The surface covered by this binder is mostly β-strand, with adjoining loops and a little helix, and it mixes charged side chains with nonpolar ones. It belongs to the UPF0235 protein CMH53_03495 from a Myxococcales bacterium. The binder is a nanobody of 117 residues, numbered sequentially rather than by an antibody scheme. Every structure and every effect on binding described here comes from computation, not experiment.

Target: MDLNDQWACVRPSAEGVVVSIRLQPNARRSGVKGFWQQSIRIAVGAPPIEGRANTALLSWLSTQLDVPKNEIRWVRGQHSRDKRLWLPISQRVFIERIRSLLGS

Starting nanobody: DVQLVESGGGVVQPGGSLRLSCVASGYTSFLIEMGWYRQAPGKEREKVAHIITASRINYADSAKGRFTISRDESKNTVYLQMNSLRPEDTAAYYCRALDAETDRYYWGQGTLVTVSS

This is the structural model for those sequences.
């Protein structure tokens, strides 16, 4: 049993982390909404129009995690609510910042 | 599985240039990291360079100033432009890639570079 199953949504890779995200568009406020099936649920205010919710997600992550938007990479899921991204930050920093945002 | 095929190796005189290419194939949405390693006869394999993004590149000291790594993410292709080649650059050059889906590194079979006077 992995005692860290809650944070299975984030793993170290290639001088950064790979993160599994369940995107929730059309939210009144952007924020972290909890966990879902080994993904972190993130809400964005943008409508579920293809491309706009994705852009809002990247912009929000860039701002909240203090990483350049152009250094975030799609691993997969551009056409799905189930997203996987690579970000140039450590796992520890990612977890710390997401914890501070839970319940926002 | 990801397959990596290197090309562009050959025989060149000291001071010459070569451009290596490595094309990835297989079912993957993105290779997070691609890089070049080399192994001279009787020596251990060593890193030459790797690239994650255009702003996240790493070179071994022996390559700095002479070699340039780049990638075309849309084609899952990585390049190594090698200038000012020296006899000590003679080696088999191997491509390596990290597949985010499998969390595994994959290697090519290599391409030979010979720098001889």
């Amino acid at each position: 049993m992995d005692l860290n199953d809650q944070w299975a949504c984030v793993r170290p890779s290639a001088e950064g982390v790979v993160v599994s995200i369940r995107l929730q568009p059309n939210a009144r406020r952007s924020g972290v909404k909890g966990f879902w099936q080994q993904s972190i649920r993130i809400a964005v205010g943008a409508p579920p129009i293809e491309g706009r919710a994705n852009t809002a997600l990247l912009s929000w992550l860039s701002t909240q995690l203090d990483v350049p938007k152009n250094e975030i990479r799609w691993v997969r899921g551009q056409h799905s609510r189930d997203k996987r991204l690579w970000l140039p930050i450590s796992q520890r920093v990612f977890i710390e910042r997401i914890r501070s945002l839970l319940g926002s | 599985d990801v397959q990596l095929v290197e090309s562009g190796g050959g025989v060149v005189q000291p001071g010459g240039s070569l451009r290596l290419s490595c094309v990835a194939s297989g079912y993957t949405s993105f290779l997070i990291e691609m890089g070049w390693y080399r192994q001279a006869p009787g020596k251990e394999r060593e890193k030459v360079a790797h690239i994650i993004t255009a702003s996240r590149i790493n070179y071994a000291d022996s390559a700095k100033g002479r070699f340039t790594i780049s990638r075309d993410e849309s084609k899952n292709t990585v390049y190594l432009q090698m200038n000012s080649l020296r006899p000590e650059d003679t080696a088999a050059y191997y491509c390596r890639a990290l597949d985010a889906e499998t969390d595994r590194y994959y290697w090519g079979q290599g391409t030979l570079v010979t720098v001889s006077s």

Each step makes substitutions in the nanobody's parent sequence, meaning the best design so far, and is compared with that parent.

## Step 1: E33F+R56L+L98F

E33F+R56L+L98F is predicted to weaken binding. In CDR2, R56 forms a salt bridge with target E71; leucine still touches E71 and P88 but cannot pair with the charge. The phenylalanines at 33 (CDR1) and 98 (CDR3) both lie against target A14, while binder I32 and I52 lose touch with it, which suggests crowding.

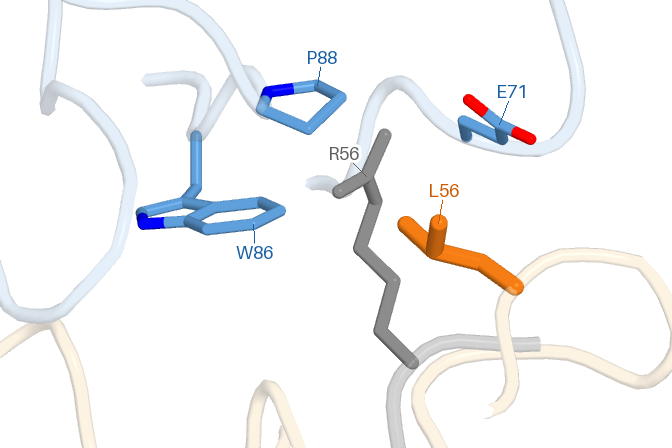
R56L near target E71, W86 and P88, with the old side chain gray, the new one orange and target residues blue. Each close-up shows one of several predicted models, with close polar atoms joined by dashes; some don't hold up in repeat predictions, and the text doesn't count them.

## Step 2: I52G+L98M+A100K

The I52G+L98M+A100K variant is expected to bind far more weakly than the parent. It has no reliable placement, so we reason from the old contacts. Glycine removes the CDR2 side chain that rests on target A14, E15 and W86. Lysine puts a positive charge where CDR3's A100 meets target V75 and R11. Either could be costly, as could the change beside target A14 at 98.

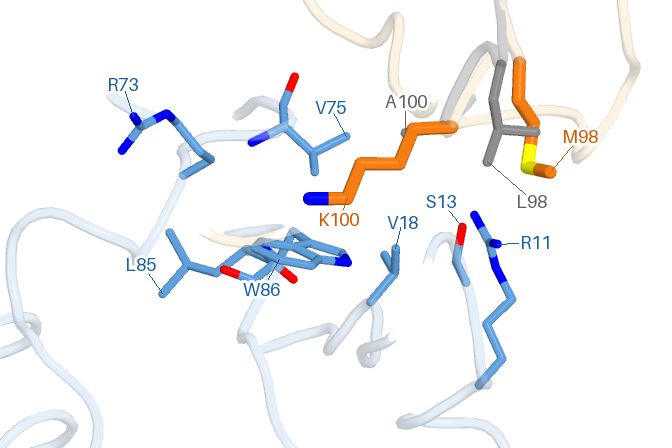
A100K and L98M laid onto the earlier design's pose, near target R11, S13, V18, V75 and W86.

## Step 3: S29P+R56I

In this model, S29P+R56I appears to leave the binder worse at binding. S29 in CDR1 only grazes target V75, and proline makes no lasting contact. I56 touches target E71 and W86 but gives up the salt bridge. The cost may lie there or in a stiffened CDR1.

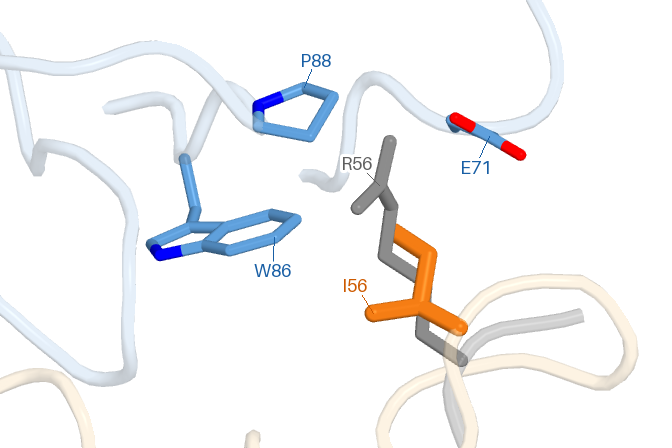
R56I near target E71, W86 and P88.

## Step 4: S29K+I52L

Due to S29K+I52L, the predicted interaction is severely undermined, and the binder's position becomes uncertain. Leucine is as large as isoleucine but branches farther from the backbone, so it may fit poorly against target A14, E15 and W86. Lysine also brings positive charge toward an arginine-rich surface.

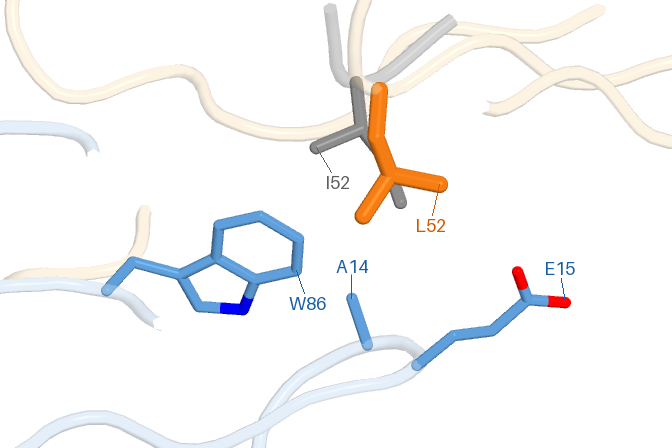
I52L near target A14, E15 and W86.

## Step 5: L98V+D103W

L98V+D103W is expected to weaken binding greatly, and no dependable complex emerges. In the parent's CDR3, D103 forms a salt bridge with target R11, which bulky, neutral tryptophan cannot reproduce. Valine also shortens the side chain that reaches target A14.

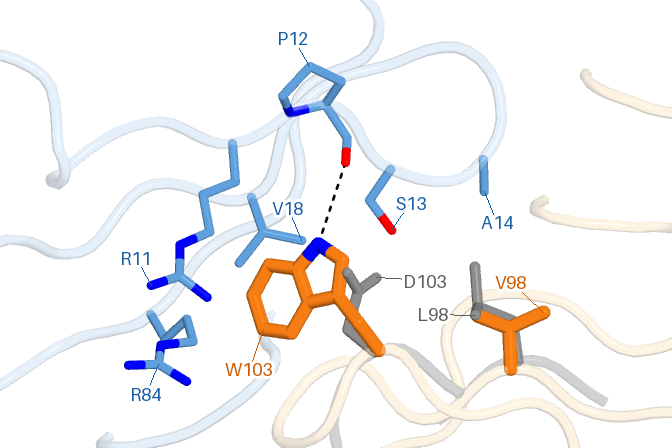
D103W and L98V near target R11, S13, A14 and R84.

## Step 6: S29M+I52M

The S29M+I52M variant is predicted to bind much more weakly than the parent. Again there is no trustworthy geometry to inspect. Methionine is nonpolar but long and flexible, and may not reproduce the compact fit of I52 against target W86. The starting design remains the parent.

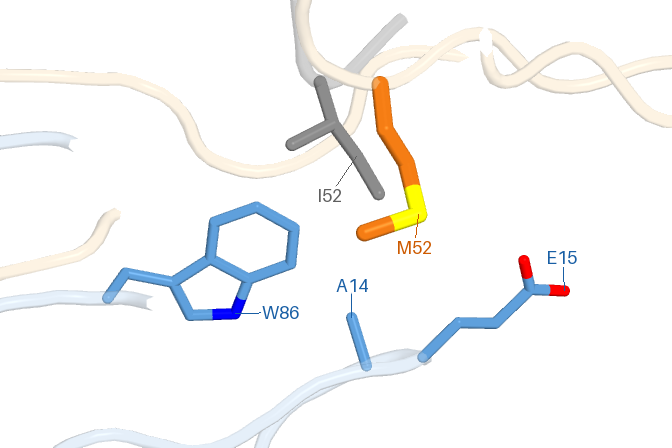
I52M near target A14, E15 and W86.

## Step 7: L98H+A100V+E101D

In this model, L98H+A100V+E101D appears to leave the binder better at binding. H98 stays against target A14. V100 keeps the backbone hydrogen bond to target R11 and extends its contact from V75 to S13 and V18, apparently filling space that alanine leaves open. D101 retains the salt bridges to target R76 and R84 and adds a backbone hydrogen bond to R11.

Elsewhere, binder F30 gains a backbone hydrogen bond with target V75, while D103 loses its salt bridge. The credit belongs to the set, which is carried forward.

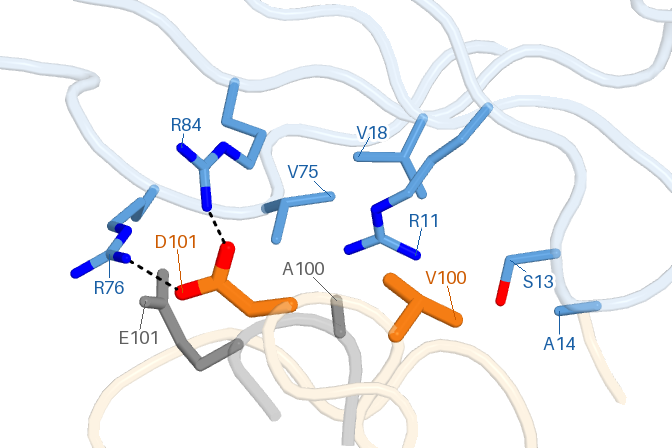
E101D and A100V near target R11, S13, V18, V75, R76 and R84.

## Step 8: S29Y+V100S

Due to S29Y+V100S, the modelled interaction is undermined. Y29 spreads across target W74, V75, R76 and Q78, hydrogen bonding to the Q78 backbone. S100 gains a hydrogen bond to target S13 but leaves V18 and V75, and binder F30 loses its backbone bond. The new contacts may not repay the loss of nonpolar packing at 100.

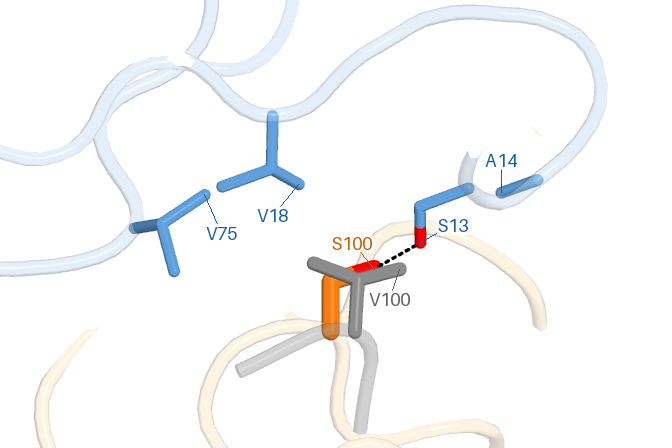
V100S near target S13, A14, V18 and V75.

## Step 9: S29M+I52V

S29M+I52V is predicted to strengthen binding. M29 reaches target W74 as well as V75, and V52 keeps isoleucine's contacts with target E15 and W86. Binder Y27 gains a hydrogen bond to the V75 backbone as F30 loses its own. Both substitutions enter the parent sequence.

Compare step 6, which also contains S29M. Although the parents differ, the contrast suggests that position 52 prefers a β-branched side chain, as in isoleucine and valine.

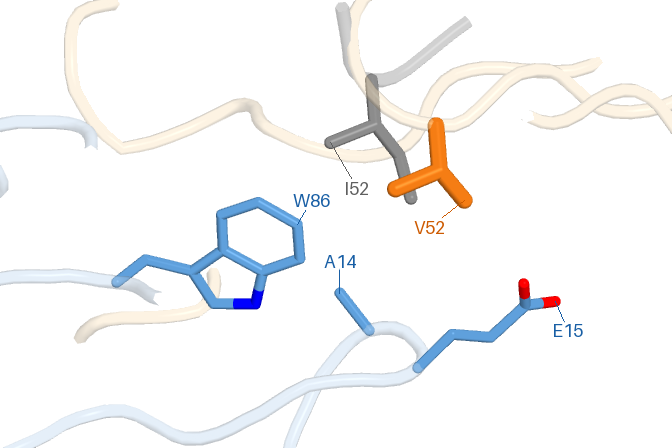
I52V near target A14, E15 and W86.

## Step 10: I32P+R56Y+D101T

The I32P+R56Y+D101T variant is expected to bind far more weakly than the parent, and it cannot be placed with confidence. Threonine lacks the charge that pairs D101 with target R76 and R84. Proline may distort CDR1 where I32 meets target A14, R73 and W86. R56 has no stable contact to lose in this parent.

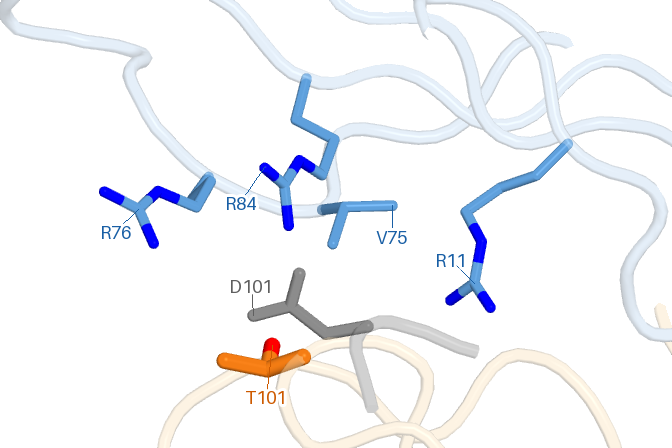
D101T near target R11, V75, R76 and R84.

## Step 11: I32L+T53L

In this model, I32L+T53L appears to leave the binder much worse at binding. L32 keeps target W86 but loses A14 and R73. In CDR2, L53 adds target E71 to threonine's contacts with R73 and W86. Binder Y27 and M29 both let go of the target, suggesting that the altered shapes displace CDR1.

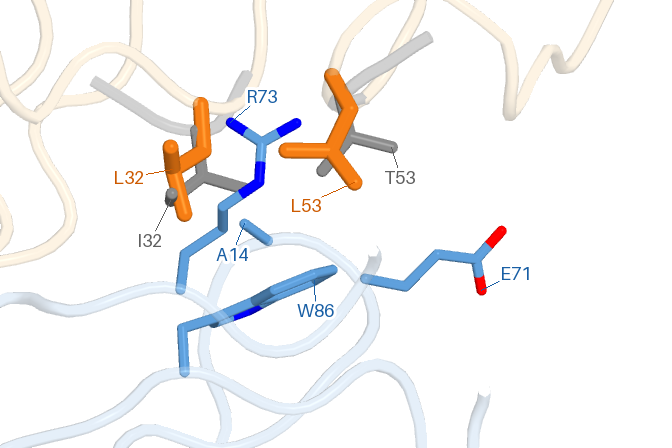
I32L and T53L near target A14, E71, R73 and W86.

## Step 12: F30S+D103E

Due to F30S+D103E, the predicted interaction is reinforced. Small S30 settles against target V75, which phenylalanine only brushes. E103 keeps aspartate's hydrogen bond to target S13 and restores the salt bridge with R11, plausibly because it reaches one methylene farther. Binder S55 gains a hydrogen bond to target E71, though V52 and T53 shed contacts. This pair is carried forward.

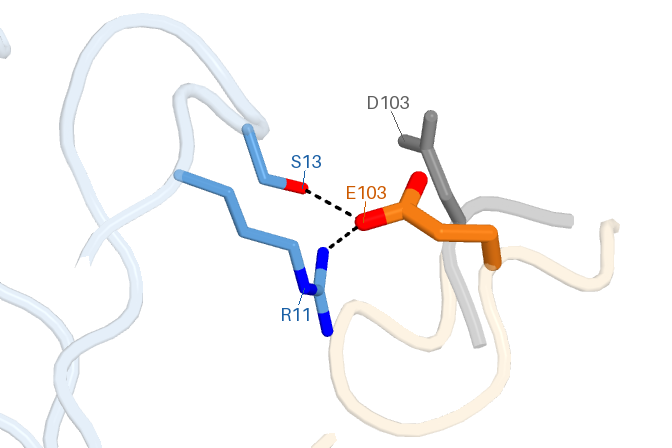
D103E near target R11 and S13.

## Step 13: H98V+D101Y

H98V+D101Y is expected to weaken binding sharply. V98 no longer holds contact with target A14. Y101 lies against target V75, R76 and R84, but both salt bridges and the backbone hydrogen bond to R11 disappear. An aromatic ring seems a poor replacement for a carboxylate between arginines.

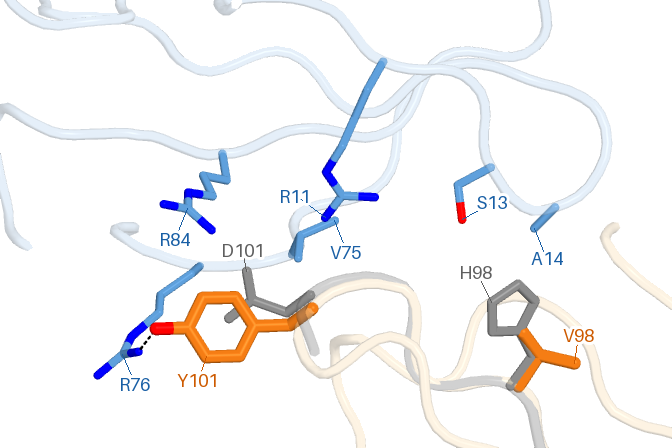
D101Y and H98V near target R11, A14, V75, R76 and R84.

## Step 14: I32M+R56K

The I32M+R56K variant is predicted to show weaker binding than the parent. M32 keeps none of isoleucine's contacts with target A14, R73 and W86, and binder H98 also leaves A14. K56, though still positive, rests on target W86 and P88 without the salt bridge that R56 makes to E71 in this parent.

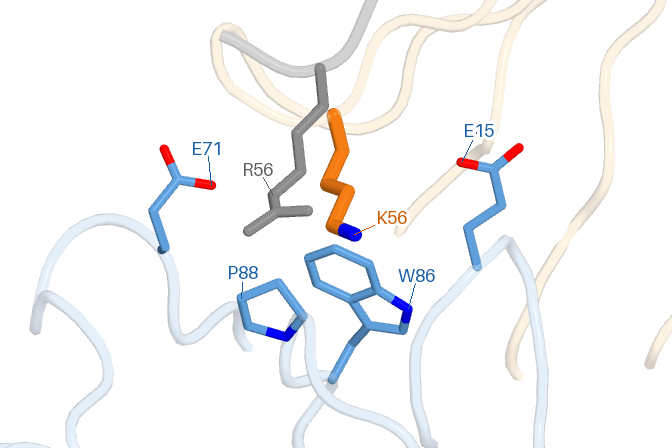
R56K near target E15, E71, W86 and P88.

## Step 15: D101E+E103D

In this model, D101E+E103D appears to leave the binder worse at binding. Both acids keep their salt bridges and hydrogen bonds, and D103 merely loses its close packing against target R11. The contacts explain little here, though side-chain length may matter even when charge is conserved.

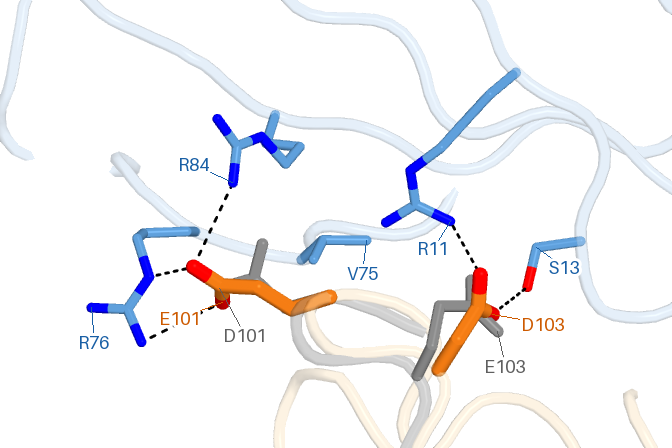
D101E and E103D near target R11, S13, V75, R76 and R84.

## Step 16: R56Y+E103N

Due to R56Y+E103N, the modelled interaction is badly undermined. Y56 exchanges the salt bridge with target E71 for a hydrogen bond. Neutral N103 hardly reaches target R11 and drops the hydrogen bond to S13. Two charge pairs vanish together, so their costs cannot be separated.

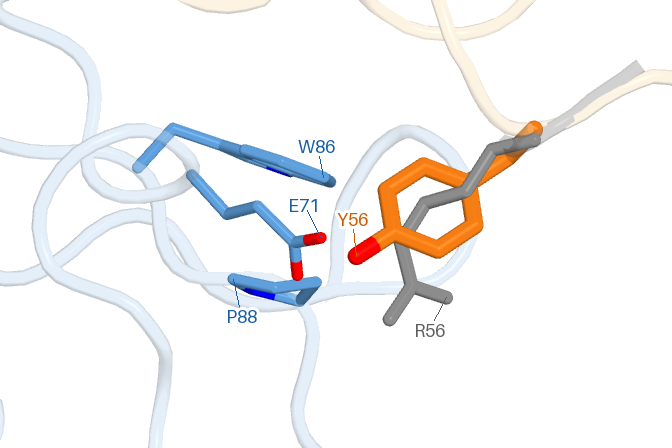
R56Y near target E71, W86 and P88.

## Step 17: Y27H+D101E+E103L

Y27H+D101E+E103L is predicted to weaken binding greatly. In CDR1, H27 loses tyrosine's hydrogen bond to the target V75 backbone. E101 keeps its salt bridges but loses the backbone bond to target R11. L103 has no charge to offer R11 and only skims it.

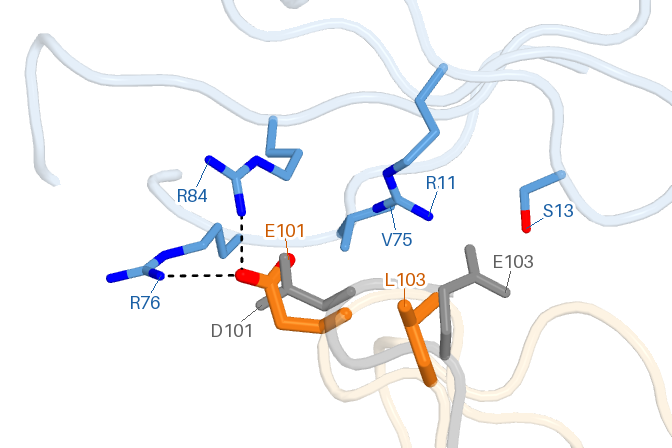
D101E and E103L near target R11, S13, V75, R76 and R84.

## Step 18: Y27N+R56K+D101E

The Y27N+R56K+D101E variant is expected to bind about as well as the parent, which is retained. N27 loses the hydrogen bond to target V75, K56 loses the salt bridge to E71, and E101 pairs with R76 but not R84. Binder T53 regains target W86, but the contacts do not explain why so little changes.

By inference, these substitutions are tolerable, which shifts suspicion toward I32M in step 14 and toward position 103 in steps 15 and 17.

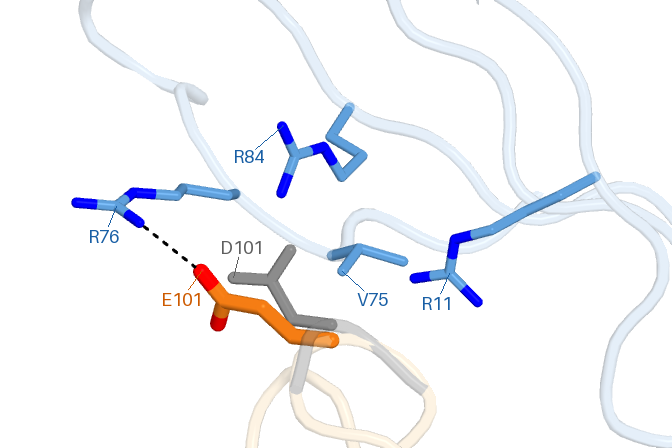
D101E near target R11, V75, R76 and R84.

## What this target wants

The best design is the one from step 12, carrying S29M+F30S+I52V+L98H+A100V+E101D+D103E. It has a confidently modelled interface and is predicted to bind far better than the start.

Final nanobody: DVQLVESGGGVVQPGGSLRLSCVASGYTMSLIEMGWYRQAPGKEREKVAHIVTASRINYADSAKGRFTISRDESKNTVYLQMNSLRPEDTAAYYCRAHDVDTERYYWGQGTLVTVSS

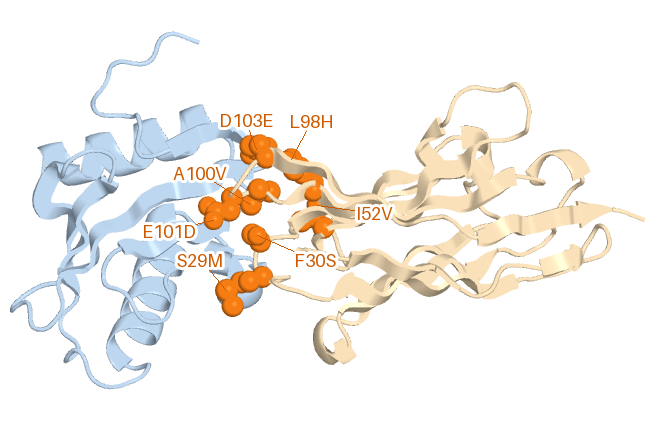
The whole final complex, with the target pale blue, the binder pale orange and side chains that differ from the start as orange spheres.

The predictions favor acids in CDR3 facing the target's arginines: binder D101 for R76 and R84, and binder E103 for R11. Glutamate at 101 can be tolerated, but every variant with a neutral residue at either position fares far worse.

They also favor compact, β-branched nonpolar side chains: binder I32 against target A14, R73 and W86, V52 against W86, and V100 against S13, V18 and V75. Binder M29 and S30 cover target V75, and H98 meets A14. Around these, binder H50 hydrogen bonds to target E15, S55 and R56 engage target E71, and framework E73 pairs with target R73. The bonds made by binder Y27 and R56 appear more negotiable.

Since substitutions always come in groups, each preference is an inference. On that basis, the predictions argue against glycine, leucine or methionine at 52, proline, leucine or methionine at 32, valine at 98, lysine or serine at 100, and above all removing the negative charge at 101 or 103.